Student: Which surface of the target, a cytochrome c from Gammaproteobacteria, does this nanobody cover?

Tutor: A helical face with aromatic and acidic side chains, a neighbouring strand, and the C-terminal tail. The structures are computed, so every effect on binding is a prediction rather than a measurement.

Student: Here is the target: MSRFQIPTLTVIATLSIVSCDSVDAPSPSYDTTADVAELMHHVIEPAADVVWDSAGSVVTIDGERSLAPTDEAGWESVVHSAVVLSESGNLLMLPGRVPPDAEVTDWNEIANGLSRISKKVKLAAEQQDEGALFDAGGELYNVCVSCHQAYWREGQSRFVSTKTPPSP

And the starting nanobody: QVQLQESGGGLVQAGGSLRLSCAASGSISTAPIITWYRQAPGKQREWVATMGFQGGLSYASSVEGRFTLSRDNAKNTVYLQMNSLKPEDTAVYYCNLDKLLIEYWGQGTQVTVSS

Modelled complex:
């Protein structure tokens, strides 16, 4: 007797709580054990290095040499890195990654800027367009600097100095 | 943690040549801006030359045409080739590396140009 009445009353009671929307849409749980510094060192910086090491030119003792890839594997390496960088915008926006003193909308704007510029890098690399890669690499650099200026304060960098060298 | 070490300084007669090296202990491929400065005794430090993050080169007017920047990424080293040296080039030369707003300085290397 009590078994048949309890299930019916519970179902009716739960249906009368129309604000089930607040229960039915919980935020996903993310593992953010790796912090922003770890993402920079192990994910973002290595991928950005591949882009910048593949863009523009360097002057060597033997003359000027283009950094652009010379084979399909080199161009594919830039595409892979551009995808890593593009997805890294999402990694930076995960709950728990935003610094406590950051305005979330500003942080997300920069992170989305990283993704947007990284898609330009990807396209340039897929087209094997050296000029477009050079330009996108410069834009990528500017996004990185903008984020560091906003959130990599001088005291946090520990190694930022003035332009004055150490006294001899 | 990047450490910079300049080398290649020394005593040379006017008209001679020296090649300075700036060697980094860590990777310098993350879009570094590399700048040489020099400071003569009793003078303000002055800018000499810059290699921008995408390889662009710029020189102070006092050294343009005589000094040439280059680099070897495999050795994490930037070079300053100094030709047609003048007594006015006598100074301690410093290497500065700016990696995305993080600056590193070397200890300097002495260049002395005798007349």
């Amino acid at each position: 007797m009590s078994r048949f009445q309890i299930p019916t009353l519970t179902v009716i009671a739960t249906l009368s709580i129309v604000s089930c929307d607040s229960v039915d849409a919980p935020s996903p749980s993310y593992d953010t054990t790796a912090d922003v510094a770890e993402l920079m060192h192990h994910v973002i910086e290595p991928a950005a290095d591949v882009v910048w090491d593949s863009a523009g030119s360097v002057v060597t003792i033997d003359g000027e040499r283009s950094l652009a890839p010379t084979d399909e594997a080199g161009w594919e390496s830039v595409v892979h890195s551009a995808v890593v960088l593009s997805e890294s915008g999402n990694l930076l926006m995960l709950p728990g990654r935003v610094p406590p003193d950051a305005e979330v909308t500003d942080w997300n704007e920069i992170a989305n800027g990283l993704s947007r510029i990284s898609k330009k890098v990807k396209l340039a690399a897929e087209q094997q367009d050296e000029g477009a890669l050079f330009d996108a690499g410069g834009e990528l650099y500017n996004v990185c600097v903008s984020c560091h200026q906003a959130y990599w304060r001088e005291g946090q960098s520990r190694f930022v100095s003035t332009k004055t060298p150490p006294s001899p | 943690q990047v450490q910079l070490q300049e080398s290649g300084g020394g005593l040379v007669q006017a008209g001679g040549s020296l090649r300075l090296s700036c060697a980094a202990s860590g990777s310098i491929s993350t879009a570094p801006i590399i700048t040489w400065y020099r400071q003569a005794p009793g003078k303000q430090r002055e800018w000499v030359a810059t290699m921008g993050f995408q390889g662009g080169l710029s020189y102070a007017s006092s050294v343009e045409g005589r000094f040439t920047l280059s680099r070897d990424n495999a050795k994490n080293t930037v070079y300053l080739q100094m030709n047609s040296l003048k007594p006015e080039d006598t100074a301690v030369y410093y290497c500065n590396l700016d990696k995305l707003l993080i600056e590193y300085w070397g200890q300097g290397t002495q260049v002395t140009v005798s007349s």

Numbering runs sequentially along each chain, without an antibody scheme. Each variant is compared with the reference, the best design so far. Binder I102, in CDR3, rests against target W152 and F159. Does I102D raise, lower or preserve binding?

Tutor: It is predicted to lower it sharply, leaving no reliable pose. Aspartate probably suits those aromatic rings poorly, since burying a charge costs it favorable contact with water.

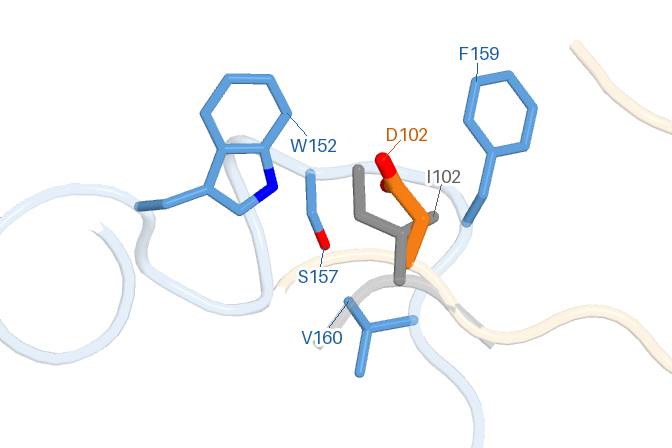
I102D laid onto the earlier pose, with the old side chain gray, the new one orange, and target residues including W152 and F159 blue. These views use one predicted model apiece and draw its polar contacts as dashes; the text counts only contacts that most of the models share.

Student: Would G56P with I102V improve on the reference? Binder G56, in CDR2, has no steady contact, while I102 has those aromatic neighbours.

Tutor: No, a large predicted setback, with placement uncertain. Proline restricts the backbone and valine shortens the hydrophobic reach, but either could be responsible.

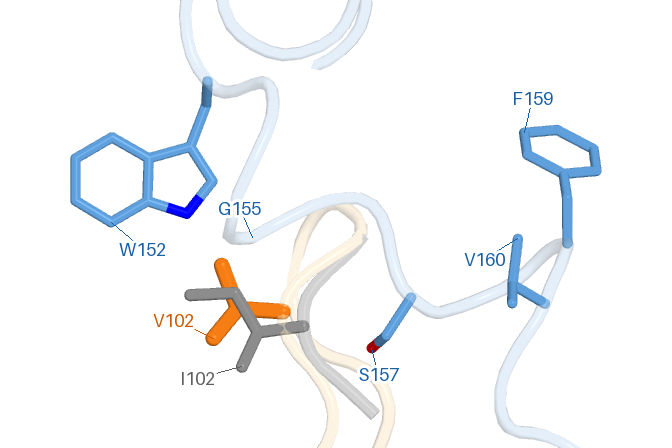
I102V near target W152, S157 and F159.

Student: Binder S29, in CDR1, just grazes target D49 and D53. Does S29E hold on any differently?

Tutor: Yes, it is expected to lose hold, and its pose is unresolved. Glutamate would bring negative charge beside the aspartates, so repulsion is plausible.

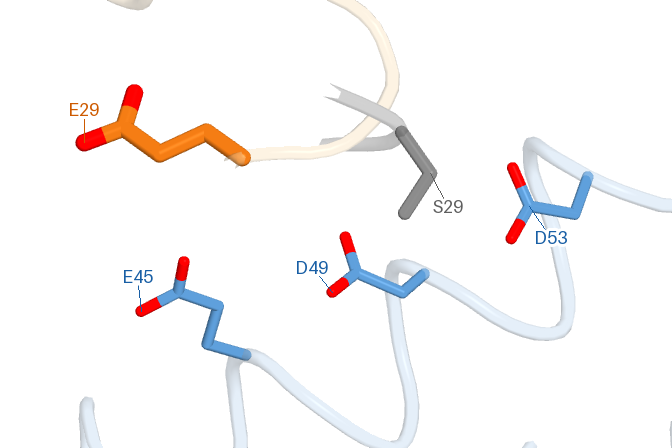
S29E laid onto the earlier pose, near target E45, D49 and D53.

Student: Binder L100, in CDR3, nestles among target W52, Y141, C144 and H148, and its backbone hydrogen-bonds to H148. Does L100G help or hurt?

Tutor: It hurts badly in the prediction, and no dependable pose emerges. Removing the side chain probably empties a hydrophobic pocket and loosens the loop.

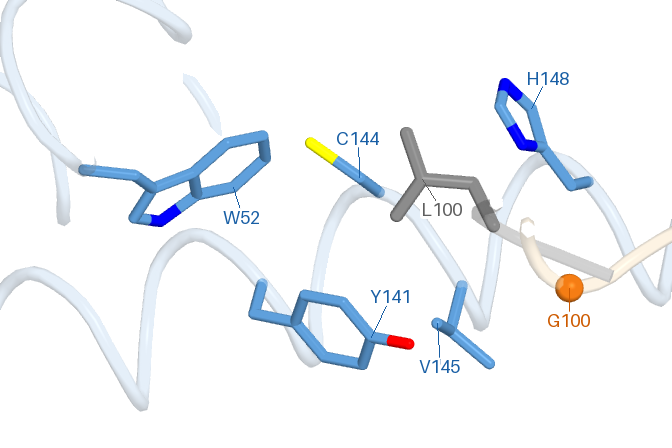
L100G laid onto the earlier pose, among target W52, Y141, C144 and H148.

Student: Binder Q54, in CDR2, touches target F134 and hydrogen-bonds to its backbone. Binder E103, in CDR3, brushes target V160 through K163. Would Q54V with E103Q be a gain or a loss?

Tutor: A large predicted loss, without a trustworthy pose. Valine's side chain cannot hydrogen-bond, and glutamine removes a negative charge near target K163. Their effects cannot be separated here.

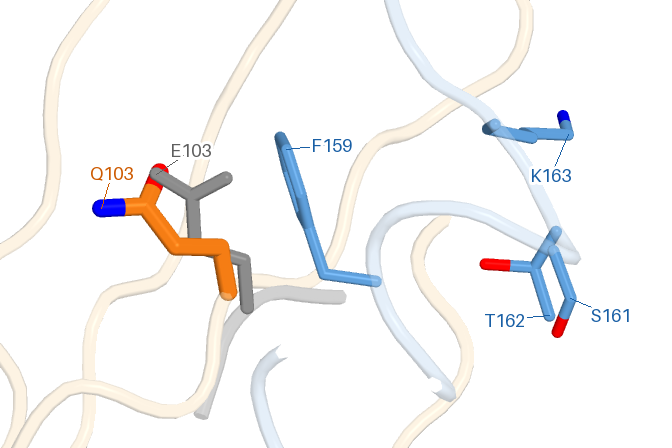
E103Q near target F159, S161, T162 and K163.

Student: Binder L57, in CDR2, lies against V59 on the target's strand. What does L57E do to binding?

Tutor: It lowers predicted binding steeply, leaving the placement in doubt. A carboxylate is presumably a poor partner for valine's nonpolar surface.

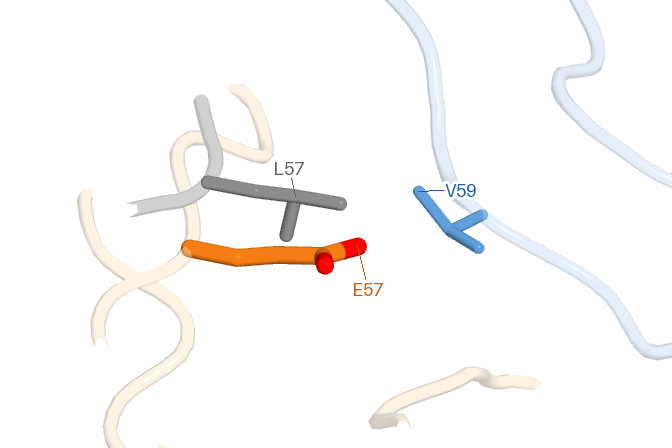
L57E beside target V59.

Student: Would combining L100G and E103H be an improvement? They replace the binder's pocket leucine and the glutamate skimming the target's tail.

Tutor: No, a major computed setback, with no settled pose. L100G does similar damage alone, so this says little about histidine.

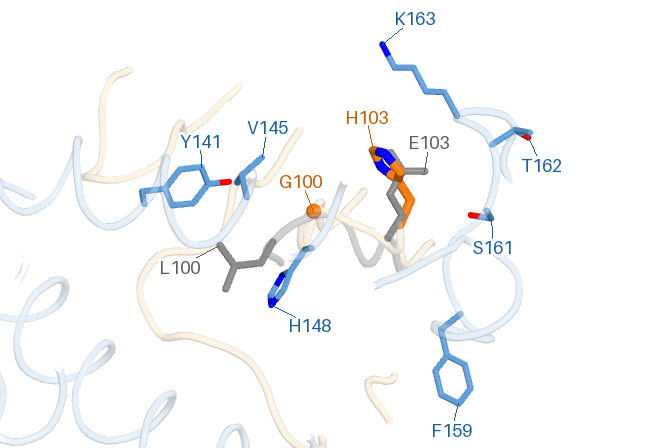
L100G and E103H laid onto the earlier pose, near target Y141, H148, S161 and K163.

Student: Neither binder P32, in CDR1, nor Y104, in CDR3, makes steady contact. With P32A and Y104W, does the hold change?

Tutor: Yes, it is predicted to hold on far better, and this becomes the reference. Binder W104 meets target F159, while A32 still has no steady partner. Binder T30 gains contact with target L67, and binder F53 with target W52, although binder Q54 loses its hydrogen bond and L101 its contact with target H148. The larger ring may help, or removing proline may let CDR1 settle; neither is isolated.

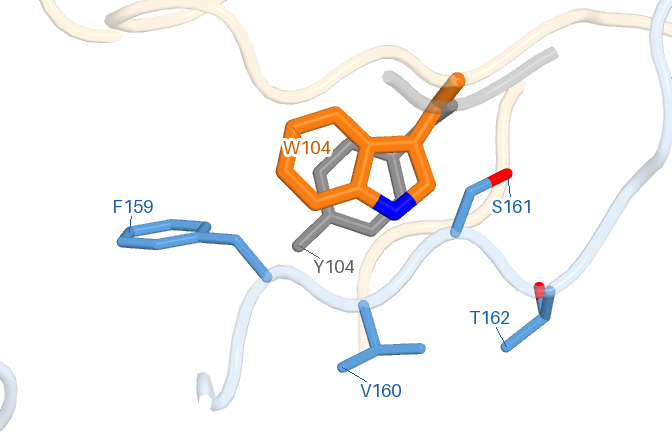
Y104W near target F159, V160, S161 and T162.

Student: Binder I102 now touches target W152 and F159, and W104 touches F159. Does I102D with W104Y help or hurt?

Tutor: It hurts predicted binding, and the pose shifts. Binder Y104 has no steady contact. Binder D102 hydrogen-bonds through its backbone to target R158 but approaches the like-charged target E45. Binder D98 gains a salt bridge to R158, yet binder A31 and L101 lose contact with target Y141 and V145, respectively. Repulsion and lost packing may outweigh the new bonds.

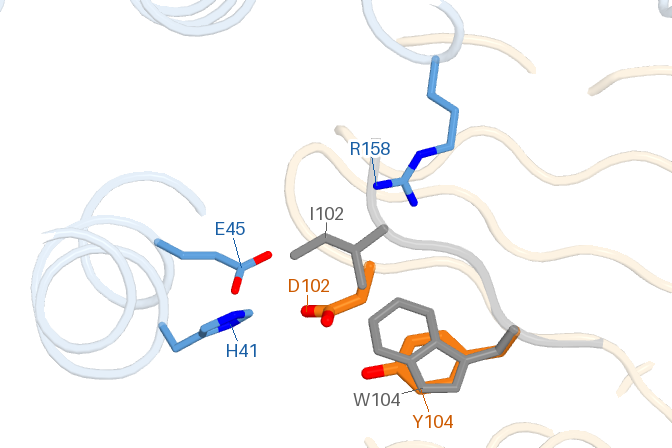
I102D and W104Y, with the old binder laid onto the new pose, near target H41, E45 and R158.

Student: Binder G55, in CDR2, only skims target S57. Is G55N a gain or a loss?

Tutor: A predicted gain, so it joins P32A and Y104W in the reference. Asparagine lies against target S57 and V58, and binder Q54 recovers its hydrogen bond to target F134. Filling space beside the strand may steady CDR2.

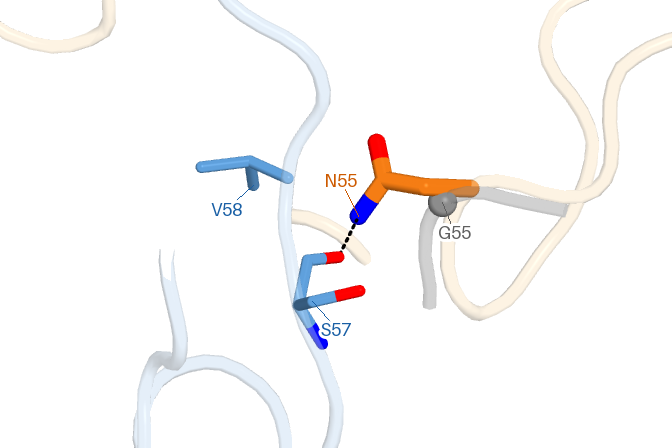
G55N beside target S57 and V58.

Student: In this reference, binder K99, in CDR3, forms salt bridges with target E45 and D49, and I102 contacts target W152. How does K99R with I102D affect binding?

Tutor: It lowers it greatly in the model. Arginine keeps the salt bridges, while binder D102 again sits near target E45 and bonds through its backbone to R158. Binder Q39 loses target P168, and binder L101 loses target V145. The aspartate is suspect, though arginine may contribute.

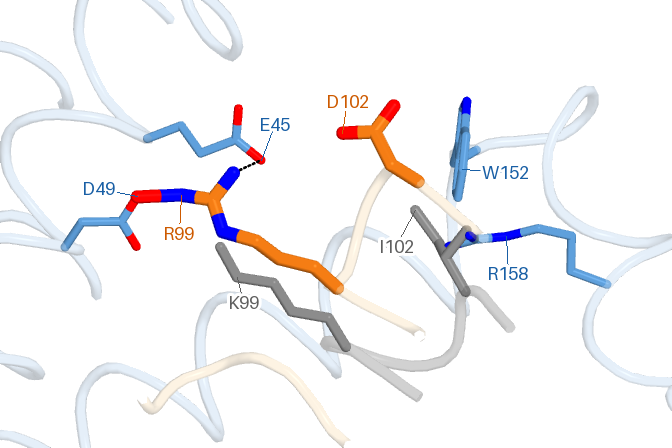
K99R and I102D near target E45, D49, W152 and R158.

Student: Would I102D alone, replacing that contact with target W152, improve this reference?

Tutor: No, a predicted setback, though milder than with K99R. Binder D102 again faces target E45. Binder D102, D98 and L100 all engage target R158, but binder A31 loses target Y141, and the framework loses contacts with the tail. Trading hydrophobic contact for charge repulsion probably costs too much. The comparison suggests K99R adds harm, which its retained salt bridges don't explain.

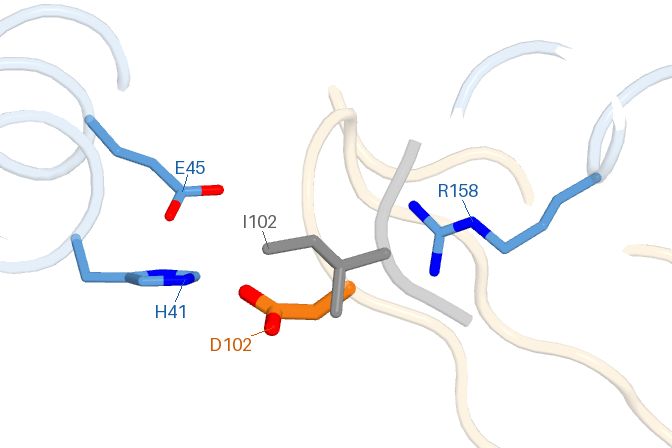
I102D, with the old binder laid onto the new pose, near target H41, E45 and R158.

Student: Binder W104 now only brushes target S161 and T162. Does W104Y change the hold?

Tutor: Not really; the prediction is about the same, and the reference keeps tryptophan. Tyrosine rests against target F159. Either ring seems adequate here, hinting that P32A matters in the earlier paired gain, although G55N has since changed the background.

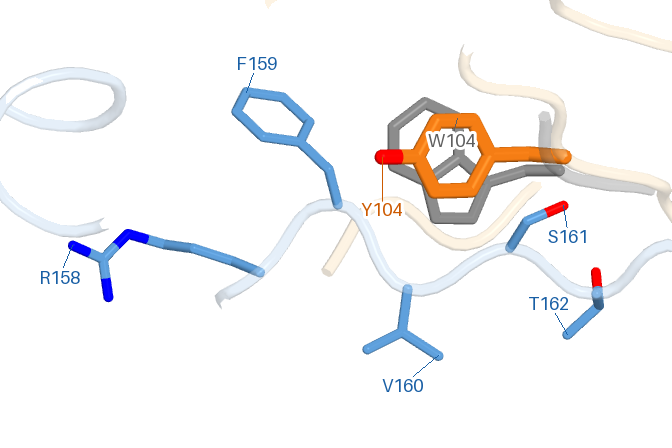
W104Y near target F159, S161 and T162.

Student: Binder Q54 touches target F134 and bonds to its backbone. Does Q54F help or hurt?

Tutor: It hurts predicted binding severely. Phenylalanine contacts target W52, A55 and F134, and binder W104 settles against target S161, but the hydrogen bond is gone. That bond may matter, although an earlier reference scores well without it, so the ring's bulk could also be responsible.

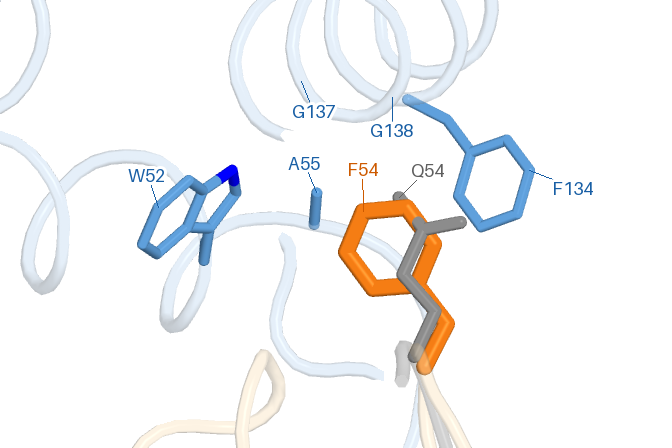
Q54F among target W52, A55 and F134.

Student: Binder I102 sits against target W152. Would I102W be a gain or a loss?

Tutor: Neither one, as modelled, so isoleucine stays. Tryptophan contacts target S157 and F159 instead, and binder L101 regains target H148. It appears to exchange one patch for a comparable one.

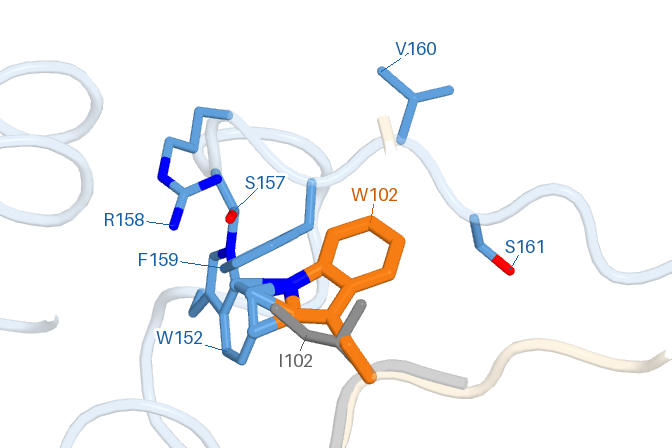
I102W near target W152, S157 and F159.

Student: Which design is best overall?

Tutor: The one carrying P32A, G55N and Y104W, predicted to bind far better than the start, with a confidently modelled interface: QVQLQESGGGLVQAGGSLRLSCAASGSISTAAIITWYRQAPGKQREWVATMGFQNGLSYASSVEGRFTLSRDNAKNTVYLQMNSLKPEDTAVYYCNLDKLLIEWWGQGTQVTVSS

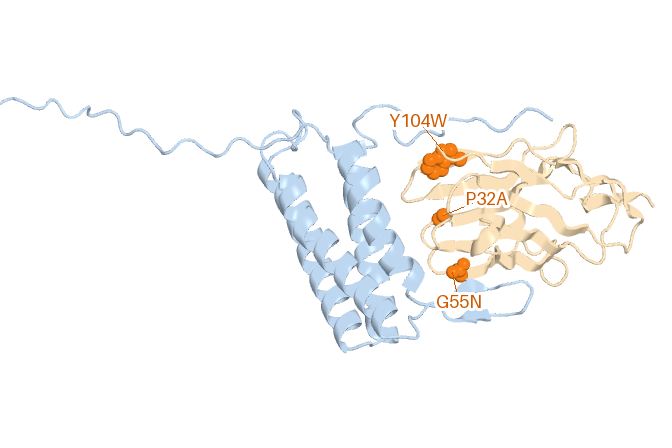
The final complex, with the target pale blue, the binder pale orange, and side chains that differ from the start as orange spheres.

Student: What does this target want from a binder?

Tutor: The predictions favor a hydrophobic centre: binder L100 among target W52, Y141, C144 and H148, flanked by binder A31, F53 and L101. Binder position 102 accepts isoleucine or tryptophan, and 104 either tyrosine or tryptophan, with alanine at 32.

Along the target's strand, they favor binder N55 and nonpolar L57, beside a backbone hydrogen bond from binder R71 to target V59. Nearby, binder Q54 offers a polar side chain to the backbone of target F134. The acidic patch of target E45, D49 and D53 suits binder K99 and the hydrogen-bonding S29 and T30. Framework contacts with the target's tail remain untested by substitution.

The predictions argue against acidic side chains at binder positions 29, 57 and 102, glycine at 100, and phenylalanine at 54.